Scientist: The surface this binder covers is a mostly helical, largely hydrophobic patch on an integral membrane protein from Fusarium, with a few charged side chains at its edge.

The target sequence is: MASGLFSNVSPWHIPAMFIGTAFTLGGLLPLRAPDRAMREYGLPEGIVRSEPAQLAFGIYGTRVAAYGVALWTFYLRGEYHVVDTLMSLLLLWGASDCWICIKAGVPRTAAWRFVSSIMIGGYGYLGLTAKGSL

The starting minibinder, 70 residues long, is: QSFFQRSFKAFPKLFELALEAEDDKAVPARAAGAFVEFQLRQFLRVWNGEDPDEEEAEEELERLLRAARQ

This is the structural model for those sequences.
């Protein structure tokens, strides 16, 4: 049945594949170019240029990559409810990232984190990856 | 414009293509593959220190989606 996993791709699986890929790849970028990755996240230049912050961001990035790998792993196993649960965690991370970005003085970044986390986390909260497999 | 924002903006086109495939069930898989390839190519440009232009990225996405449609 492993060879049939890609023959069962539903349009409703695509958000999970997008997020899984984006987090897996994007989480690795801080290991190569921490300053570029921090700018892409939307952090202010005072933080971006800080070497201690760059090191911490690299550690953070590997956790993001592990989350992306977990999404792909459970998707390929066909455990779509697990995928939706993992995506729903973005509701929590979106709220916390928004708060932190406001405190860091980057309210535009905070807004992007809030909106994207509601769209993606809400998708998972509603169980749409699993329902799309029916 | 960040890697994530480019991918997020590209998503509606991908979803629309996948829904068009109601009568060809192979199209969603090809569309998903094209989108993952797009994400990988955009990521590798950033990884290598490039700063891809938004118009170039949109043209690349359209090529990949067109190929997935066959």
């Amino acid at each position: 049945m492993a060879s049939g996993l890609f023959s069962n791709v539903s349009p409703w699986h695509i958000p999970a594949m997008f997020i899984g890929t984006a987090f897996t790849l994007g989480g690795l970028l801080p290991l190569r170019a921490p300053d570029r990755a921090m700018r892409e996240y939307g952090l202010p230049e005072g933080i971006v240029r800080s070497e201690p912050a760059q090191l911490a961001f690299g550690i953070y990035g590997t956790r993001v990559a592990a989350y992306g790998v977990a999404l792909w792993t459970f998707y390929l196993r066909g455990e779509y409810h697990v995928v939706d649960t993992l995506m729903s965690l973005l509701l929590l991370w979106g709220a916390s990232d928004c708060w932190i970005c406001i405190k860091a003085g980057v309210p535009r970044t905070a807004a992007w984190r809030f909106v994207s986390s509601i769209m993606i986390g809400g998708y998972g909260y509603l169980g749409l990856t699993a329902k799309g497999s029916l | 414009q960040s890697f994530f924002q480019r991918s997020f903006k590209a998503f509606p086109k991908l979803f629309e293509l996948a829904l068009e495939a109601e009568d060809d069930k192979a199209v969603p898989a090809r569309a998903a593959g094209a989108f993952v390839e797009f994400q990988l190519r955009q990521f590798l440009r950033v990884w290598n220190g490039e700063d891809p232009d938004e118009e170039e990225a949109e043209e690349e996405l359209e090529r990949l989606l067109r190929a997935a449609r066959q």

How is each candidate judged?

Colleague: Against the working design, meaning the best one so far. Every structure and every verdict on binding comes from computation, and none from measurement.

Scientist: Which way does Ser2Thr shift affinity for the target?

Colleague: Neither way; predicted affinity is about the same. In the binder's opening loop, serine rests against target Glu40, whereas threonine only grazes it. Binder Phe4 gains a backbone hydrogen bond to Glu40, which may compensate. Ser2 stays.

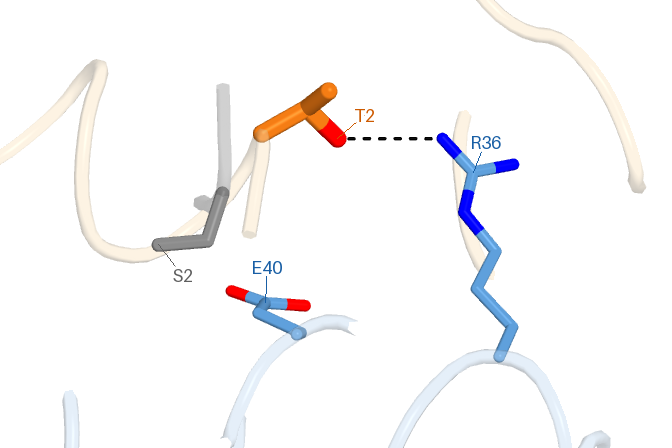
Ser2Thr beside target Arg36 and Glu40, with the old side chain gray, the new one orange and target residues blue. The close-ups each come from a single predicted structure, whose polar contacts are dashed; the discussion ignores those that don't recur across predictions.

Scientist: What effect does Gln42Asn have on affinity?

Colleague: Predicted affinity increases, and this becomes the working design. Neither amide, on the binder's second helix, keeps contact with the target, so the effect seems indirect. Binder Ser2 gains a hydrogen bond to target Glu40, and binder Phe3 reaches target Gly26 and Leu29, though some packing on target Phe18 and Met119 is lost.

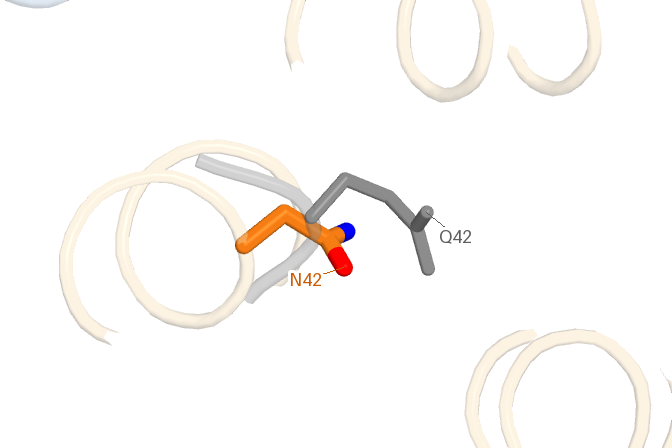
Gln42Asn, with no target residue near enough to draw.

Scientist: What does Val46Leu mean for target engagement?

Colleague: Weaker engagement is predicted, so valine stays. Leucine, on the second helix, keeps the contact with target Leu29 and adds Glu40. However, binder Ser2 loses its hydrogen bond and binder Phe3 leaves target Leu25 and Gly26. The extra bulk may displace the binder's N-terminal end in this setting.

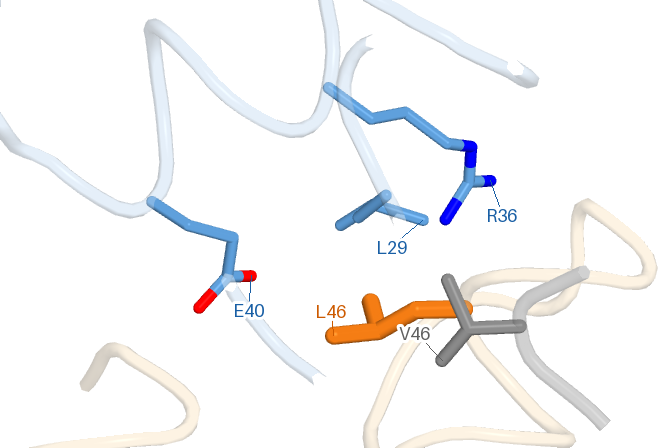
Val46Leu with target Leu29, Arg36 and Glu40.

Scientist: Your verdict on Phe15Leu: tighter, looser or the same?

Colleague: Looser, by prediction, and it is dropped. From the first helix, phenylalanine spans target Trp12, Ile14 and Pro15, while leucine reaches only Ile14. Binder Leu19 also loses target Trp12. The shorter, branched side chain probably cannot cover this patch.

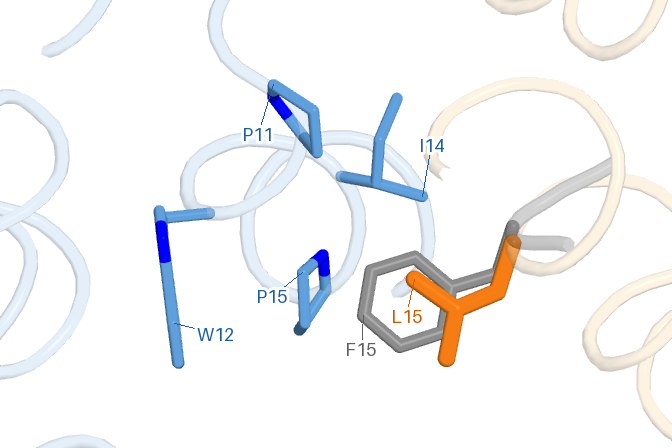
Phe15Leu with target Pro11, Trp12, Ile14 and Pro15.

Scientist: Would the design bind better or worse after Ala21Gly?

Colleague: Worse, the prediction suggests, so alanine remains. Neither residue holds on to the target from this loop. Elsewhere, binder Ser2 and Phe4 lose hydrogen bonds to target Glu40, although binder Glu50 gains one to target Arg36. Glycine may loosen the turn between the helices, but the contacts don't establish that.

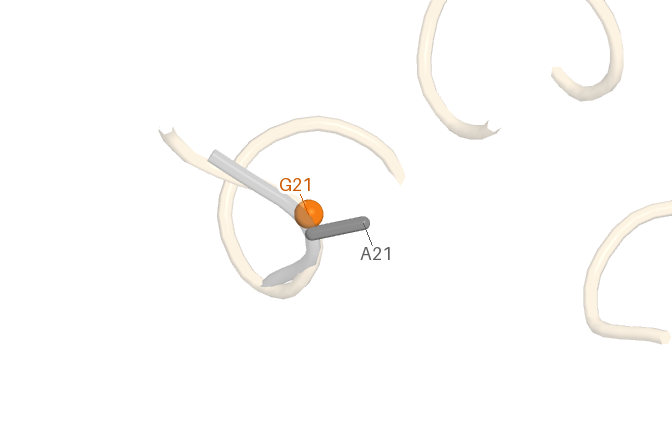
Ala21Gly, with no target residue in drawing range.

Scientist: Is Glu50Lys an upgrade or a downgrade?

Colleague: A sideways move in predicted binding, and it isn't kept. The loop glutamate only brushes target Arg36, and lysine has no lasting contact, so reversing the charge probably disturbs little.

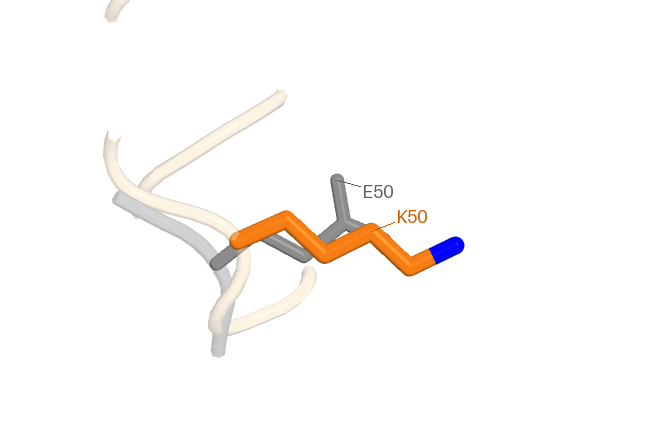
Glu50Lys, with no target residue close enough to show.

Scientist: In which direction does Leu19Asn move affinity?

Colleague: Sharply downward, as computed, so leucine stays. It sits on the first helix against target Pro11 and Trp12, whereas asparagine scarcely reaches Pro11. A polar amide is probably a poor partner for those rings. Farther away, binder Ser2 and Phe3 lose contacts too.

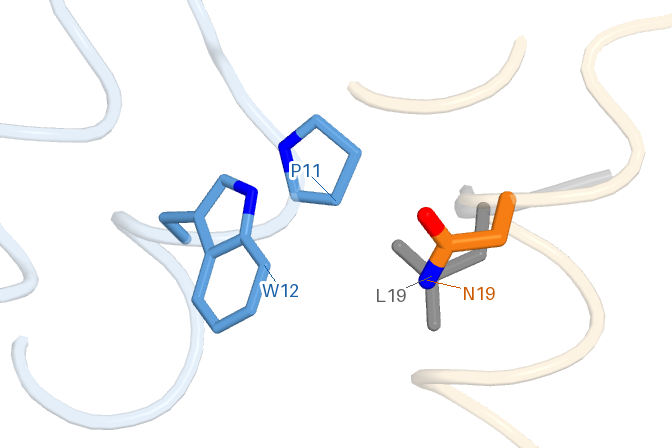
Leu19Asn with target Pro11 and Trp12.

Scientist: How does Gln5Glu affect affinity?

Colleague: No discernible effect is predicted, and glutamine stays. Either side chain, early in the first helix, only skims target Glu40, perhaps too lightly for the new negative charge to matter.

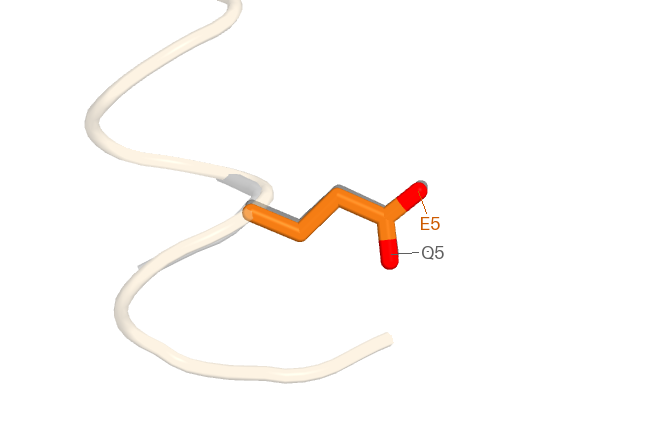
Gln5Glu, with no target residue near enough to draw.

Scientist: What follows for engagement from Leu14Tyr?

Colleague: Stronger engagement is expected, and tyrosine joins the working design. Like leucine, it hardly meets target Ile14 from the first helix, but its binder neighbor Phe15 now packs against target Pro11. The ring may help by positioning that neighbor.

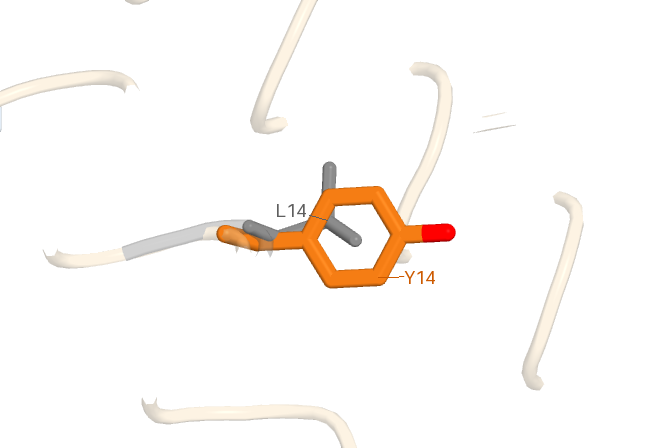
Leu14Tyr, with no target residue in drawing range.

Scientist: Tighter, looser or the same with Phe3Lys?

Colleague: Looser in the model, so it is set aside. At the start of the first helix, phenylalanine lies across target Ala22, Leu25, Gly26 and Leu29. Lysine makes only a backbone hydrogen bond to target Glu40, and binder Phe43 loses target Leu29. A charged side chain seems ill suited to that nonpolar surface.

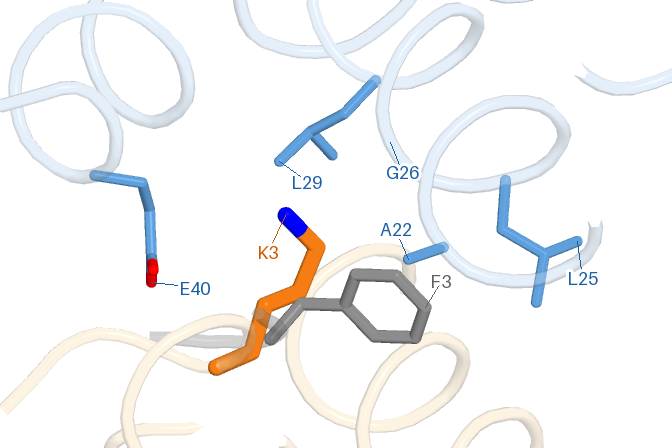
Phe3Lys with target Ala22, Leu25, Gly26, Leu29 and Glu40.

Scientist: Is binding better or worse with Phe11Met, Phe15His, Ala31Gly and Ala32Gly together?

Colleague: Far worse, by prediction, and none is kept. On the first helix, Met11 preserves the contacts with target Ile14, Pro15 and Phe18, but His15 loses target Trp12 and only grazes Pro11. On the second, Gly31 loses a faint contact with target Ile14, and Gly32 withdraws from close packing on target Ile14 and Met17. Lost packing and a floppier helix could both contribute; this candidate cannot separate them.

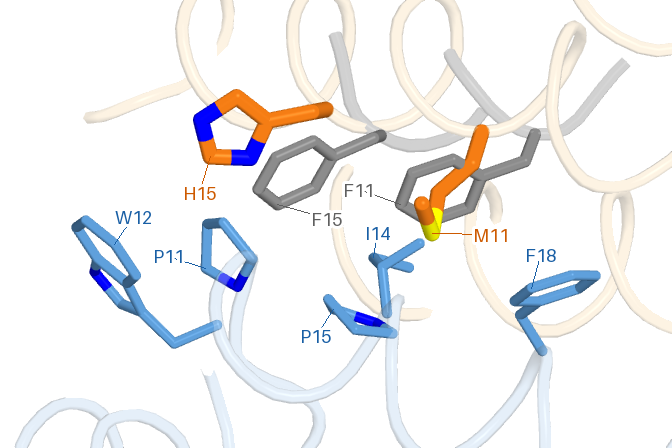
Phe11Met and Phe15His with target Pro11, Trp12, Ile14, Pro15 and Phe18.

Scientist: Does Phe3Gln count as an upgrade or a downgrade?

Colleague: A predicted downgrade, so phenylalanine stays. Like lysine, glutamine gives up target Ala22, Leu25, Gly26 and Leu29 and makes a backbone hydrogen bond to Glu40. Since glutamine is neutral, losing the hydrophobic ring explains both results better than charge does.

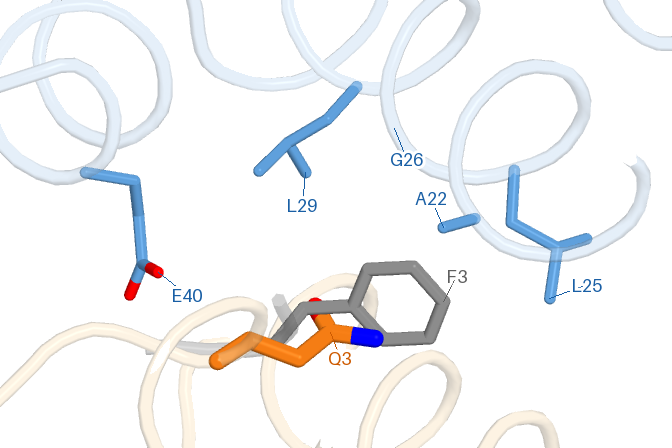
Phe3Gln with target Ala22, Leu25, Gly26, Leu29 and Glu40.

Scientist: Where does Lys25Pro send affinity?

Colleague: Neither up nor down appreciably, as modelled, and lysine remains. Neither residue has a stable target contact, and the binder loop apparently accommodates proline's restricted backbone.

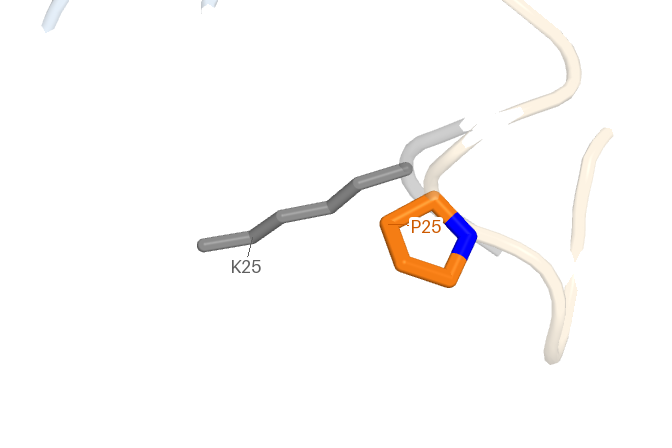
Lys25Pro, with no target residue close enough to show.

Scientist: How do you assess Phe43Asp?

Colleague: Predicted affinity decreases greatly, and it is discarded. Phenylalanine on the second helix covers target Leu25 and Leu29; aspartate retains only Leu25. Binder Phe3 also comes away from target Ala22, Leu25 and Gly26. Placing a carboxylate against leucines is probably costly, and it seems to unsettle the adjacent packing.

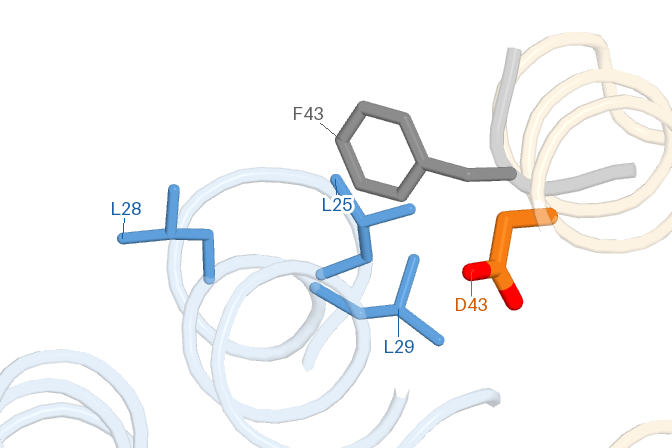
Phe43Asp with target Leu25, Leu28 and Leu29.

Scientist: What is the consequence of Phe15Met for engagement?

Colleague: Probably no change, according to the prediction, so phenylalanine stays. Methionine keeps target Pro11 and Trp12 and adds Ile14 and Pro15. Taken with the leucine result, this suggests the position needs hydrophobic reach more than an aromatic ring.

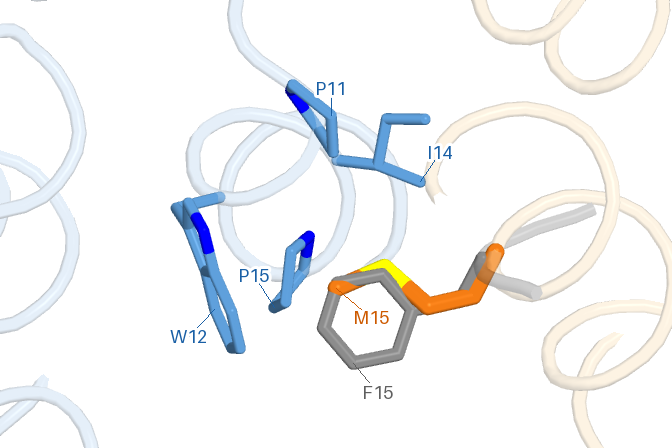
Phe15Met with target Pro11, Trp12, Ile14 and Pro15.

Scientist: And the verdict on Ala31Gly alone?

Colleague: Much looser predicted binding, so alanine stays. It makes only glancing contact with target Ile14, yet with glycine the binder cannot be placed reliably, leaving no new contacts to interpret. Glycine may destabilize the second helix. This substitution could be enough to explain the earlier combined loss, without clearing its companions.

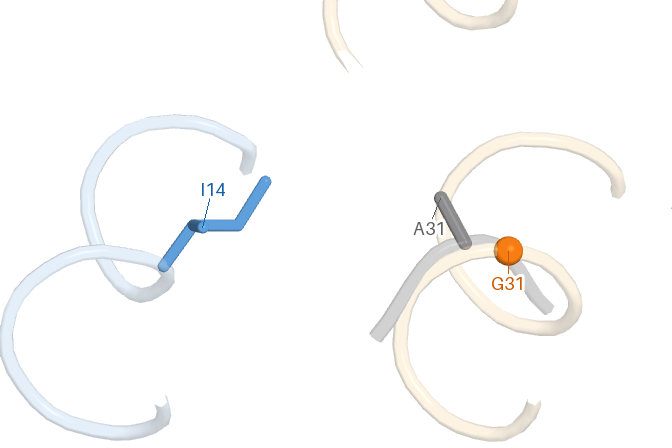
Ala31Gly with target Ile14.

Scientist: Would Phe11Ala, Ala18Val, Gly33Ala and Val46Leu together make it bind better or worse?

Colleague: Better, by prediction, and all four enter the working design. On the first helix, Ala11 gives up most contact with target Ile14, Pro15 and Phe18, while Val18 adds target Ser10 to Pro11. On the second, Ala33 newly brushes target Phe6 and may steady the helix. Leu46 keeps target Leu29 and Arg36, adding Glu40 and a backbone hydrogen bond to Arg36.

Elsewhere, binder Phe4, Gln5 and Phe8 gain target Ile19, Trp112 and Ile120 respectively, while binder Phe3 leaves target Leu25, Gly26 and Leu29. No single substitution can take the credit. Val46Leu alone is unfavorable in an earlier working design, so it is either outweighed here or dependent on its surroundings.

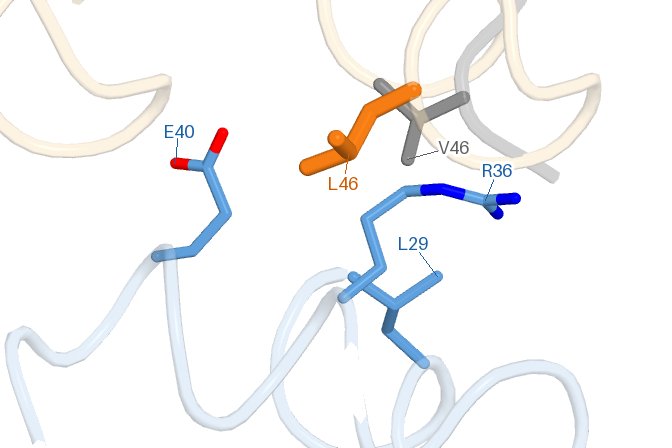
Val46Leu with target Leu29, Arg36 and Glu40.

Scientist: Upgrade or downgrade for Asp51Glu?

Colleague: Neither; computed binding is similar, and aspartate stays. Both acids sit in a binder loop without persistent target contact, so the extra length probably has nothing to act on.

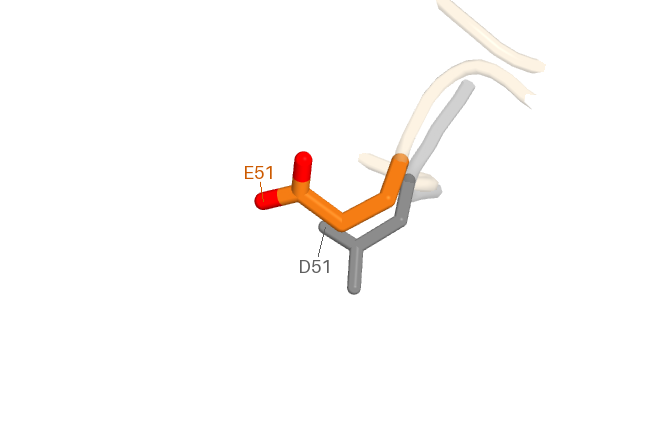
Asp51Glu, with no target residue near enough to draw.

Scientist: Which design comes out best overall?

Colleague: The one carrying Phe11Ala, Leu14Tyr, Ala18Val, Gly33Ala, Gln42Asn and Val46Leu. It is predicted to bind far better than the start, with a confidently modelled interface.

Its sequence is: QSFFQRSFKAAPKYFELVLEAEDDKAVPARAAAAFVEFQLRNFLRLWNGEDPDEEEAEEELERLLRAARQ

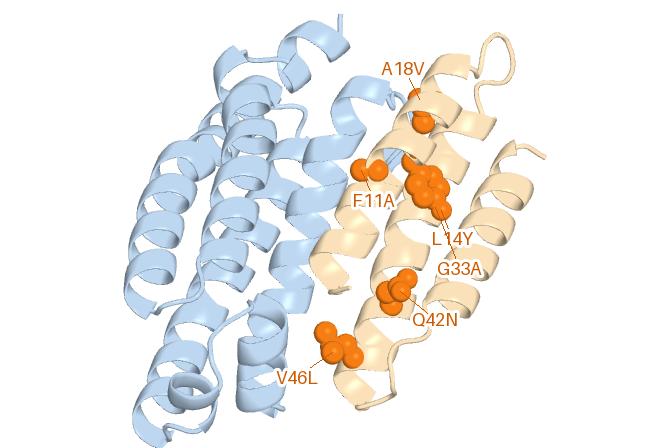
The whole final complex, with the target pale blue, the binder pale orange and side chains that differ from the start as orange spheres.

Scientist: So what does this target want from a binder?

Colleague: The predictions favor broad hydrophobic coverage from two helices. Around target Pro11 and Trp12, they favor binder Leu19 and a long nonpolar side chain at 15, either phenylalanine or methionine, with tyrosine preferred to leucine at 14. Along target Ala22 to Leu29, they favor phenylalanine at binder positions 3 and 43 over the polar replacements tried.

Binder Phe4, Phe8 and Phe35 gather around target Phe18, binder Gln39 hydrogen bonds to the target backbone, and binder Trp47 covers target Leu28, Leu29 and Arg32, although no substitution probes those positions. Binder Ala11, Val18, Ala33 and Leu46 are supported only as a set.

The changes tried at binder positions 2, 5, 25, 50 and 51 make little predicted difference. The things to avoid, on these predictions, are polar or charged side chains at binder positions 3, 19 and 43, leucine at 15, and glycine at 21 or 31, even though those alanines have little or no contact with the target.